# Mutational analysis of a minibinder against a DUF6916 protein

The target is a DUF6916 domain-containing protein from Actinomycetota, and the sequence used here may represent a single domain of it. The binding site is a largely hydrophobic patch of β-strands bordered by loops.

Target sequence: MDLATATAESFAPLVGEQLALRAPTGEAFDAVLVDVTQGPPGAGRDQFALLFVGGPTPPARQGVFEVAHPSLGRLEIFLVPLGPDGRGERYEAVFG

Starting minibinder, 63 residues: QLRFKSKEEAKEFLRKKLRSDGIKDSDIDRVVENEDIFRKVMVAVYQGVPAELIREAIKELLQ

Computed backbone of the complex, before any changes:
């Protein structure tokens, strides 16, 4: 998959599935894609967000993570840690 | 979305984008001239990461 052309629909089928993540520092862990949120229409790239839950505490710092799944191959995605909730550590990717 | 016919076209695109995000020319040069840094910054740009986060990412990558 090409990240430049990815849409919310590219990721929606993967909600509930585990993906392999690698932090900018090289730390690897699994996380579950728990939500895909569609934003308002934009002038350019579609606006949407991905929410991942998983990984160790303390969370990895923001930056470009490797994200891998058999359906996607390997992608690089900028993720921001949001802090934990009852499910574990959270990471958000915002596109738009 | 964005497709380039050459690496030079992609570099020129990134220079313009980073200048518009307020990145100084010397940092832009270092980003564009290092292929690993260039690739990672292009990921953030393609994704639409806000300029504040792009500036922080570049600062960390240029350390």
């Amino acid at each position: 998959m090409d990240l430049a052309t990815a849409t919310a629909e590219s990721f929606a089928p993967l909600v509930g599935e585990q993906l392999a993540l690698r932090a900018p520092t090289g730390e690897a862990f699994d996380a579950v894609l728990v939500d895909v949120t569609q934003g308002p229409p934009g002038a350019g790239r579609d606006q949407f967000a991905l929410l991942f839950v998983g990984g160790p505490t303390p969370p990895a710092r923001q930056g470009v993570f490797e994200v891998a799944h058999p359906s996607l191959g390997r992608l690089e995605i900028f993720l921001v840690p949001l802090g934990p909730d009852g499910r574990g550590e959270r990471y958000e990717a915002v596109f738009g | 979305q964005l497709r380039f016919k050459s690496k030079e076209e992609a570099k020129e695109f990134l220079r313009k984008k980073l200048r518009s995000d307020g990145i100084k020319d010397s940092d832009i040069d270092r980003v564009v001239e290092n292929e690993d840094i260039f690739r990672k910054v292009m990921v953030a740009v393609y994704q639409g990461v806000p300029a504040e986060l792009i500036r922080e990412a570049i600062k960390e990558l240029l350390q």

In the starting model, binder helix 3 supplies most of the contacts. Its Arg39 forms a salt bridge with target Glu76, its Lys40 and Val43 rest on target Val64, and its Tyr46 and Gln47 reach target Arg45 and Phe78, respectively. Binder helix 4 also meets target Phe78.

All structures and outcomes come from computational prediction and scoring of the interface, and none is confirmed by experiment. Each variant is built from, and compared with, the best design so far, called the parent.

## Ala57Gly

Binder Ala57, in helix 4, sets its methyl group against target Phe78. With glycine here, the variant comes out behind in the prediction and is dropped. No reliable bound pose emerges, perhaps because glycine both removes a hydrophobic contact and loosens the helix.

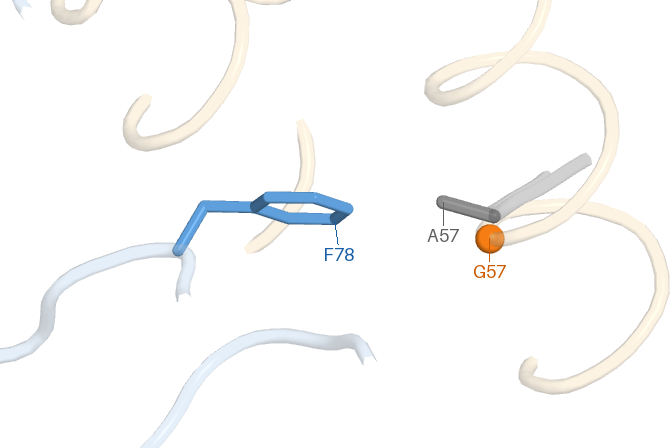
Ala57Gly beside target Phe78, with the old side chain in gray, the new one in orange and target residues in blue. The close-ups each come from a single predicted structure, whose polar contacts are dashed; some don't hold up in repeat predictions, and the text doesn't count them.

## Gln47Trp

Binder Gln47, in helix 3, hydrogen-bonds to the backbone of target Phe78 and Val94, lies against target Phe78 and Phe95, and shares a main-chain hydrogen bond with target Gly96. Predicted affinity falls sharply when tryptophan replaces it, so the parent stands. The binder can no longer be placed with confidence, which suggests that the indole is too bulky and cannot reproduce the amide's bonds.

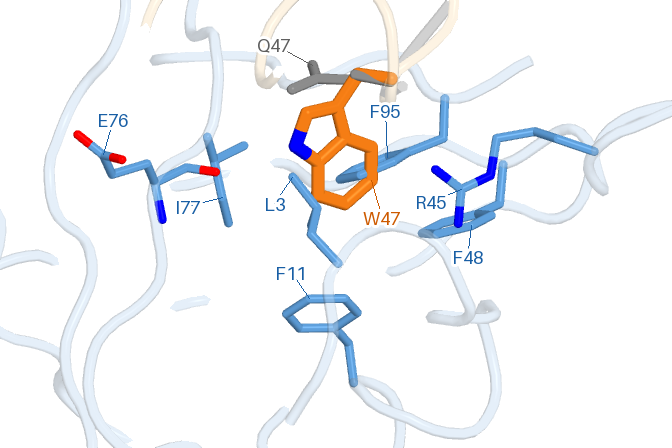
Gln47Trp laid onto the parent's pose, with target Leu3, Phe11, Arg45, Phe48 and Phe95.

## Gln47Glu

Glutamate keeps the shape of binder Gln47 but turns the amide that bonds to the target backbone into a carboxylate. The variant is far inferior by the score, and its binding mode is uncertain. Shape alone appears insufficient: a carboxylate cannot donate a hydrogen bond to a backbone carbonyl, and its charge is costly to bury beside phenylalanines.

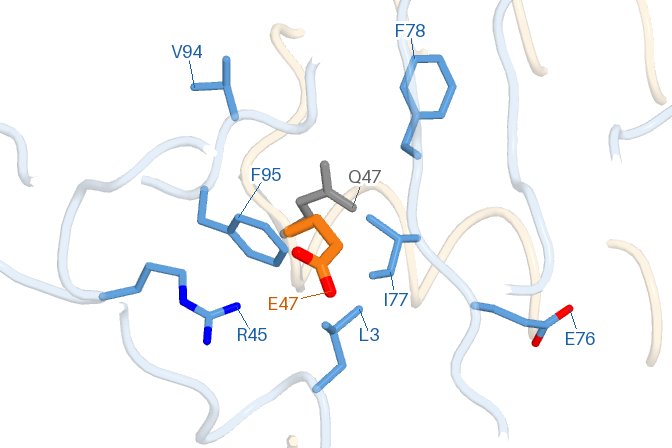
Gln47Glu laid onto the parent's pose, with target Glu76, Phe78, Val94 and Phe95.

## Glu60Asp

Binder Glu60, in helix 4, only grazes target Arg61 and Gln62. Shortening it to aspartate is predicted to strengthen binding, and this variant becomes the parent. Asp60 forms a salt bridge with target Arg61. Since the charge is unchanged, the gain probably comes from better placement of the carboxylate on a less flexible side chain.

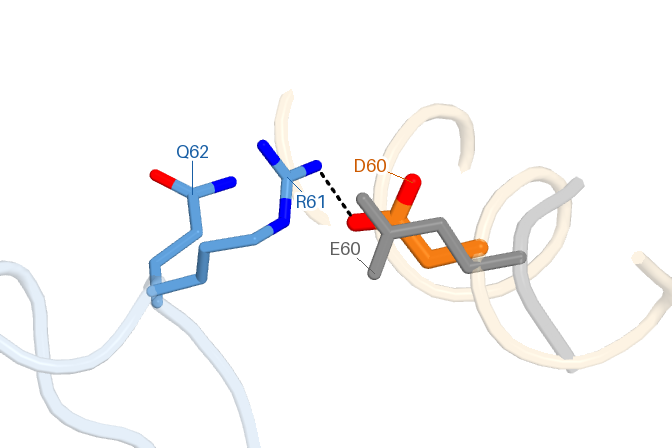
Glu60Asp with target Arg61 and Gln62.

## Glu56Asn

Binder Glu56, one turn earlier in helix 4, hydrogen-bonds to target Gln62. Mutation to asparagine is expected to hurt and is not kept. Asn56 makes only slight contact with that glutamine, and binder Leu53 loses its packing against target Phe78. A polar group here seems to need the right geometry as well as the capacity to bond.

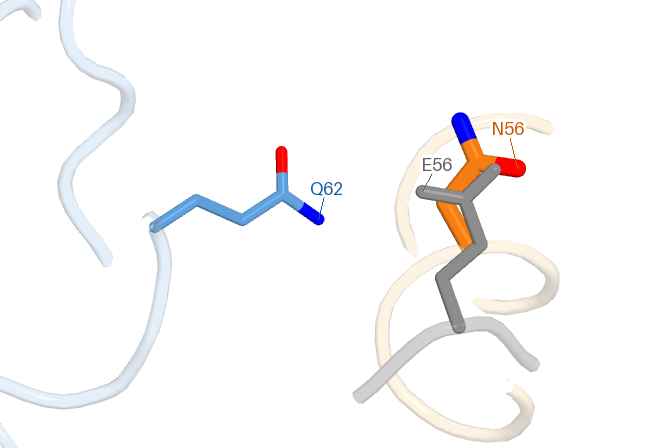
Glu56Asn with target Gln62.

## Gln47Gly

Glycine deletes the side chain with which binder Gln47 engages target Phe78, Val94 and Phe95. The variant comes out far behind in the prediction, with no well-defined complex. Glycine adds neither bulk nor charge, so the likely cause is loss of the glutamine's own interactions, possibly compounded by a less stable helix.

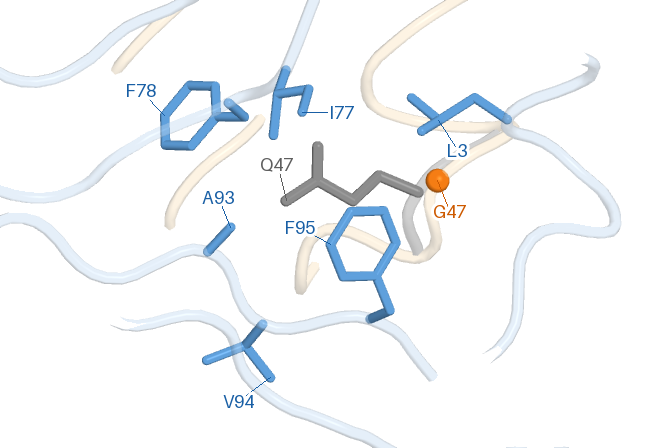
Gln47Gly laid onto the parent's pose, with target Phe78, Ala93, Val94 and Phe95.

## Val43His

Binder Val43, in helix 3, sits against target Val64 and Glu76. Histidine in its place is inferior by the score, so valine stays. His43 leaves target Val64, touches target Leu3 and hydrogen-bonds to target Glu76. Binder Arg39 and Lys40 also gain packing against that glutamate, as does binder Glu56 against target Gln62. These additions apparently fail to replace a snug hydrophobic fit between the two valines.

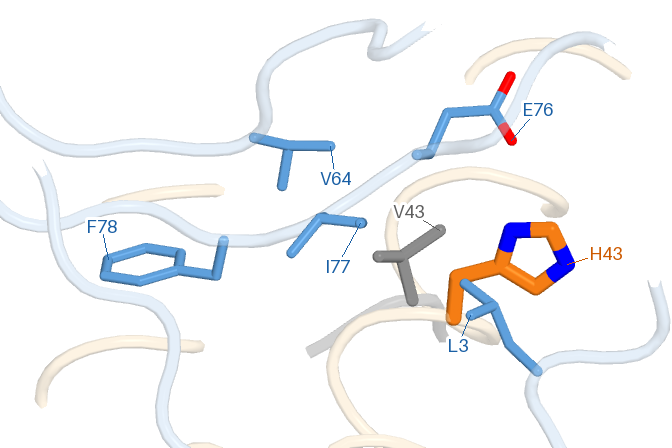
Val43His with target Leu3, Val64, Glu76, Ile77 and Phe78.

## Gln47Asp

Aspartate puts a shorter, charged side chain where binder Gln47 reaches the backbone of target Phe78 and Val94. The mutation is predicted to weaken binding greatly, and the model gives no dependable pose. Aspartate probably shares glutamate's problems of buried charge and a missing donor, with less reach besides.

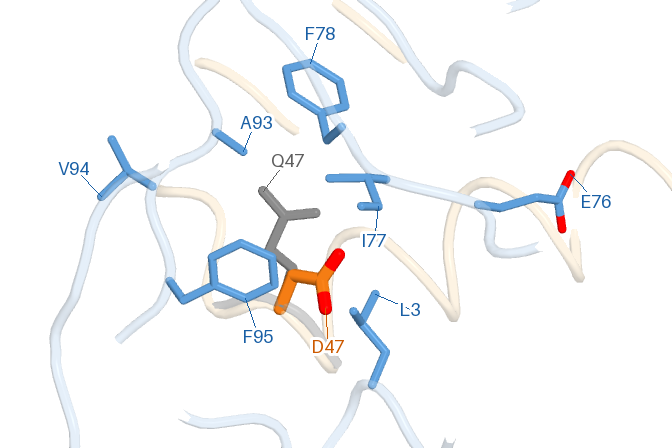
Gln47Asp laid onto the parent's pose, with target Glu76, Phe78, Val94 and Phe95.

## Gln1Asn

Gln1, at the binder's N-terminus, lightly brushes target Thr5 in the parent. Changing it to asparagine leaves the score essentially level, and the mutation is not adopted. Asn1 has no consistent partner, although binder Arg3 gains a salt bridge with target Asp2. Contacts between these chain ends may be too mobile to contribute much.

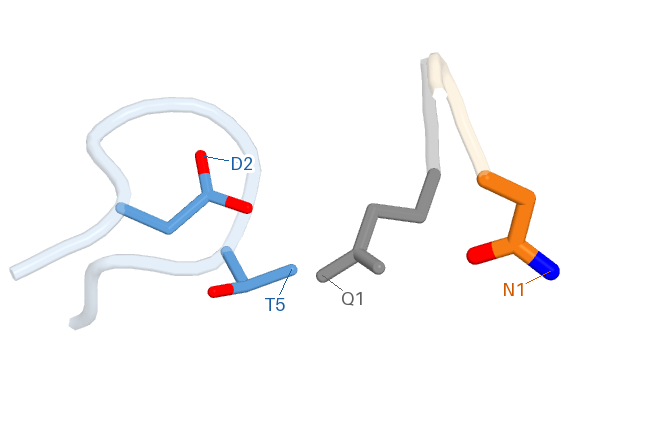
Gln1Asn with target Asp2 and Thr5.

## Glu56Ser

Serine replaces binder Glu56, the hydrogen-bond partner of target Gln62, with a small neutral residue. Predicted affinity rises, and Ser56 joins Asp60 in the new parent. The hydroxyl keeps the bond to target Gln62, while binder Leu53 gains contact with target Val80. A shorter link plausibly lets helix 4 settle more closely against the strands.

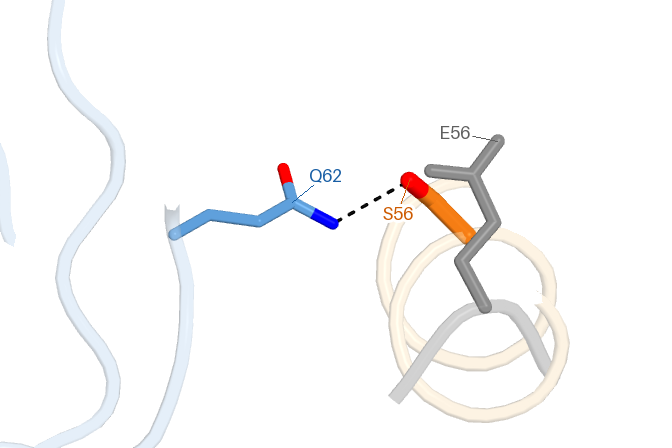
Glu56Ser with target Gln62.

## Pro50Met

Binder Pro50, in the loop between helices 3 and 4, has marginal contact with target Val94. The methionine variant comes out behind in the prediction and is discarded. Met50 finds no lasting contact with the target. So small a contact change explains little, but proline's rigidity may help shape the loop.

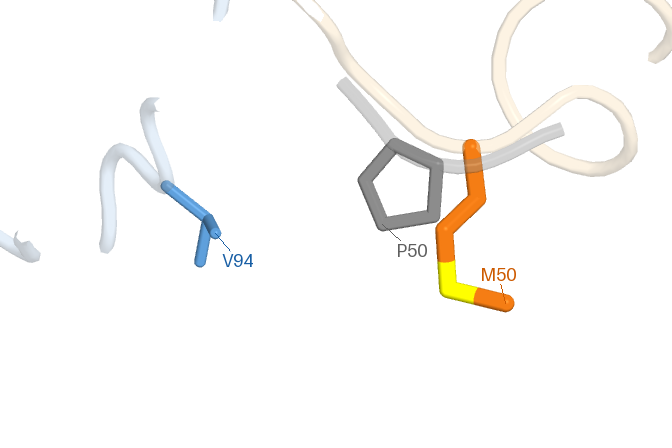
Pro50Met with target Val94.

## Gly48Gln

Binder Gly48, in the same loop, just reaches target Gly96. Glutamine here scores about the same as the parent, which is retained. Gln48 lies against target Gly96 and binder Val43 picks up target Ile77, but binder Leu53 loses target Val80. The gains and the loss may cancel.

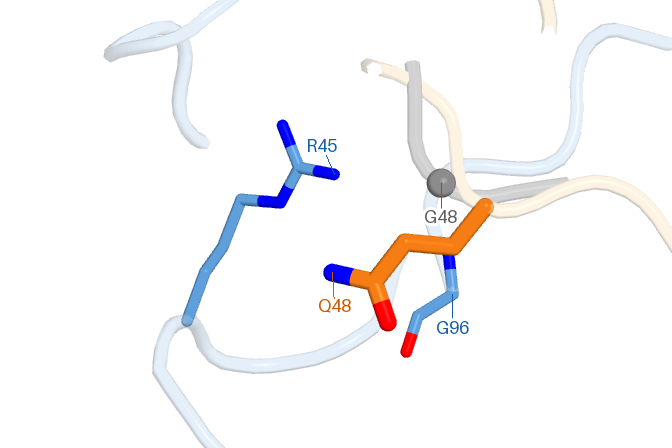
Gly48Gln with target Arg45 and Gly96.

## Ser56Pro

This mutation exchanges binder Ser56, which hydrogen-bonds to target Gln62, for proline. It is expected to hurt, and serine is kept. Pro56 scarcely meets the target glutamine. The missing hydroxyl is a likely cause, and proline may also distort helix 4.

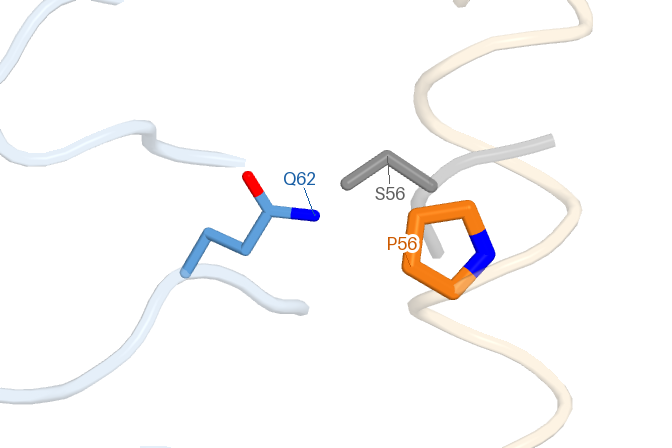
Ser56Pro with target Gln62.

## Leu53Glu

Binder Leu53, in helix 4, rests on target Val80. With glutamate in its place, predicted affinity falls steeply. Glu53 only skims target Gln62, Phe78 and Val80, and binder Ser56 loses its hydrogen bond to target Gln62. A carboxylate is presumably a poor match for this nonpolar surface, and the disturbance seems to extend to the next helical turn.

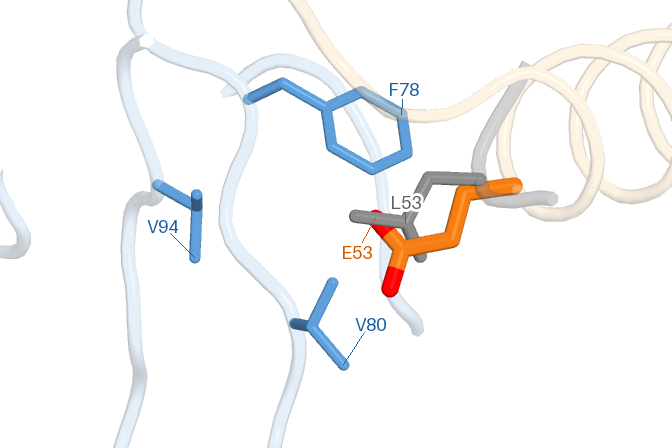
Leu53Glu with target Phe78, Val80 and Val94.

## Ser56Lys

Lysine introduces a long, positive side chain where binder Ser56 bonds to target Gln62. The variant is inferior by the score and is set aside. Lys56 lies along the target glutamine without hydrogen-bonding to it. Together with the asparagine and proline results, this suggests that the bond matters more than contact alone.

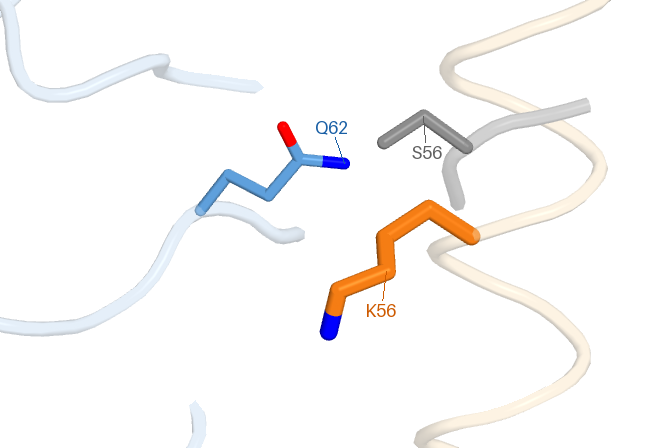
Ser56Lys with target Gln62.

## Leu53Ala

Alanine trims the side chain that binder Leu53 places on target Val80, while keeping it nonpolar. The variant comes out far behind in the prediction, so leucine remains. Ala53 loses that contact and only faintly touches target Gln62 and Phe78. Because alanine is uncharged and favors helices, the result points to a need for hydrophobic bulk, which glutamate also lacks.

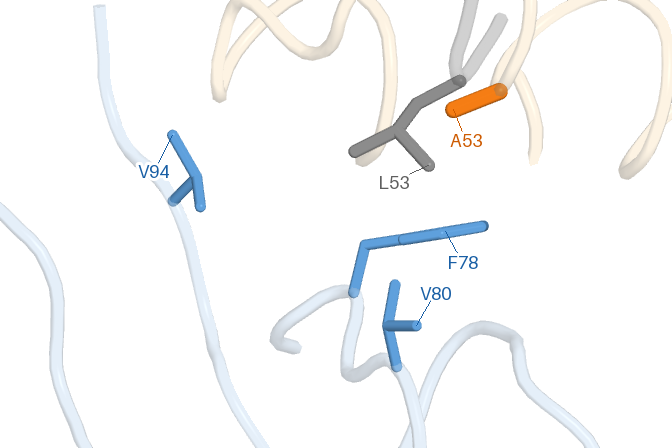
Leu53Ala with target Phe78, Val80 and Val94.

## Tyr46Lys

In the parent, binder Tyr46 in helix 3 makes a backbone hydrogen bond to target Arg45. The lysine variant is far superior by the score and becomes the parent. Lys46 keeps the same bond, and binder Val43 gains contact with target Ile77.

These contacts do not explain so large a gain, particularly as the same Val43 contact appears with Gly48Gln to no net benefit. One possibility is that a positive charge suits the target, which is acidic overall.

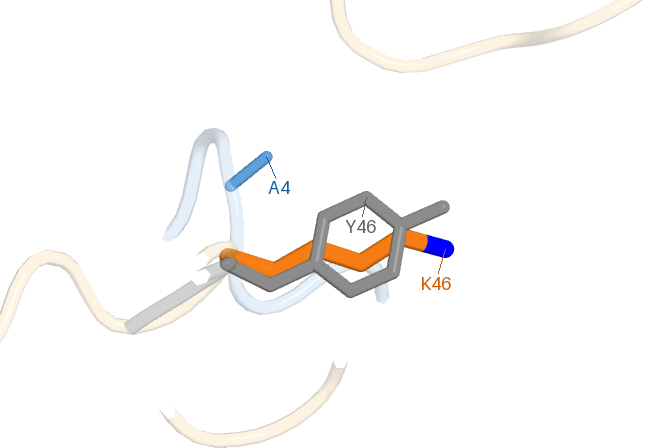
Tyr46Lys with target Ala4.

## Gln47Phe

Binder Gln47 now makes a backbone hydrogen bond to target Arg45, alongside its contacts with target Phe78, Val94, Phe95 and Gly96. Substituting phenylalanine is predicted to weaken binding severely, and no trustworthy pose results. Despite its aromatic neighbors, the position appears to require hydrogen bonds that a phenyl ring cannot supply.

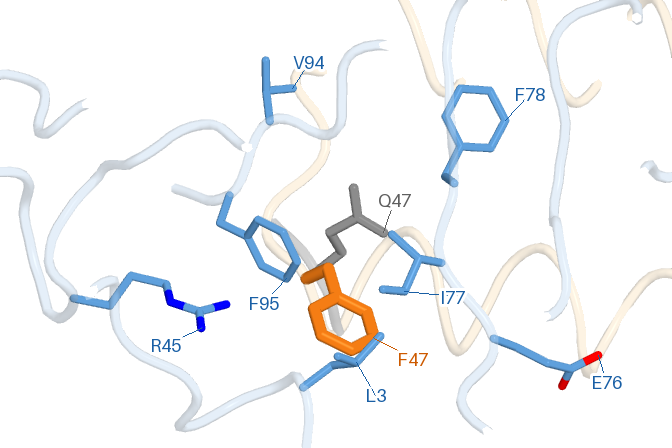
Gln47Phe laid onto the parent's pose, with target Arg45, Phe78, Val94 and Phe95.

## Gln47Val

Valine offers a compact, nonpolar alternative to binder Gln47, which packs against two target phenylalanines and bonds to the adjacent backbone. The mutation is expected to hurt greatly, and the parent is unchanged. The binder's placement is again unresolved. Valine is unlikely to be too large, so lost reach and hydrogen bonding are the more probable causes.

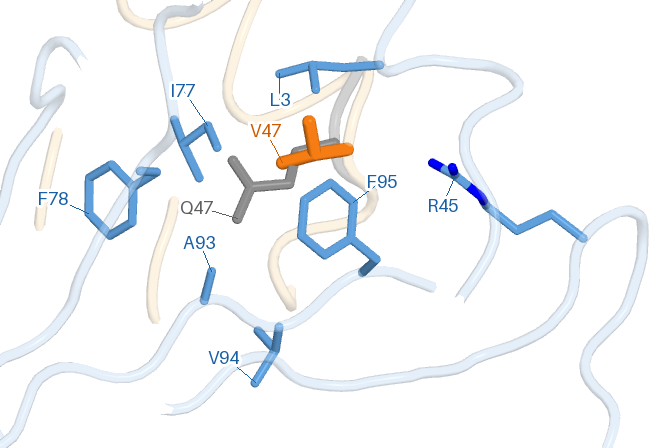
Gln47Val laid onto the parent's pose, with target Ile77, Phe78, Val94 and Phe95.

## The design carrying Tyr46Lys, Glu56Ser and Glu60Asp

The best design overall combines these three mutations. It comes out far ahead of the starting minibinder in the prediction, and its interface is modelled with confidence.

Final sequence: QLRFKSKEEAKEFLRKKLRSDGIKDSDIDRVVENEDIFRKVMVAVKQGVPAELIRSAIKDLLQ

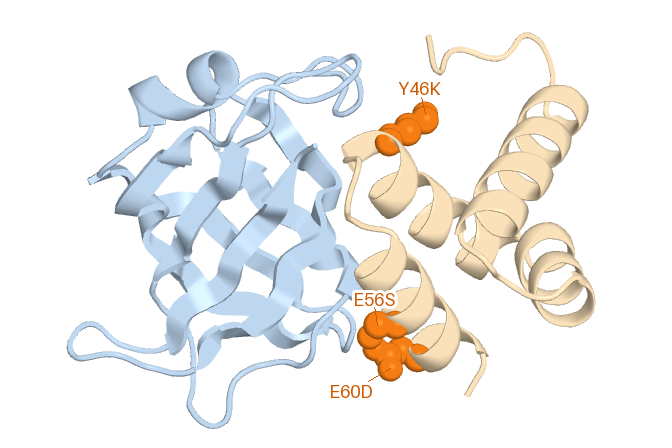
The whole final complex, with the target in pale blue, the binder in pale orange and the side chains that differ from the start as orange spheres.

## What this target wants from a binder

Above all, the predictions favor glutamine at binder position 47, where a neutral amide bonds to the backbone of target Phe78 and Val94 while the side chain packs against target Phe78 and Phe95. Acidic and aromatic replacements, valine and glycine are all heavily penalized.

Around that anchor, the predictions favor well-fitted nonpolar residues: binder Val43 against target Val64 and Ile77, binder Leu53 against target Val80, and binder Ala57 against target Phe78. Alanine or glutamate at position 53 is especially costly, and histidine at 43 and glycine at 57 are also disfavored. In the binder's connecting loop, Pro50 is preferred to methionine despite having little contact.

At the polar rim, short side chains do best among those tried. Binder position 56 favors serine, which hydrogen-bonds to target Gln62, and disfavors asparagine, proline and lysine, which lack that bond. Position 60 favors aspartate over glutamate, although its modelled partner shifts from target Arg61 to target Gln62 in the final design. Position 46 strongly favors lysine over tyrosine, for reasons that remain uncertain.

Binder Arg39 and Lys40 retain their contacts with target Glu76 and Val64, but no mutation tests their importance. The substitutions tried at binder positions 1 and 48 make little predicted difference, so an added peripheral contact is not in itself a reason to expect tighter binding.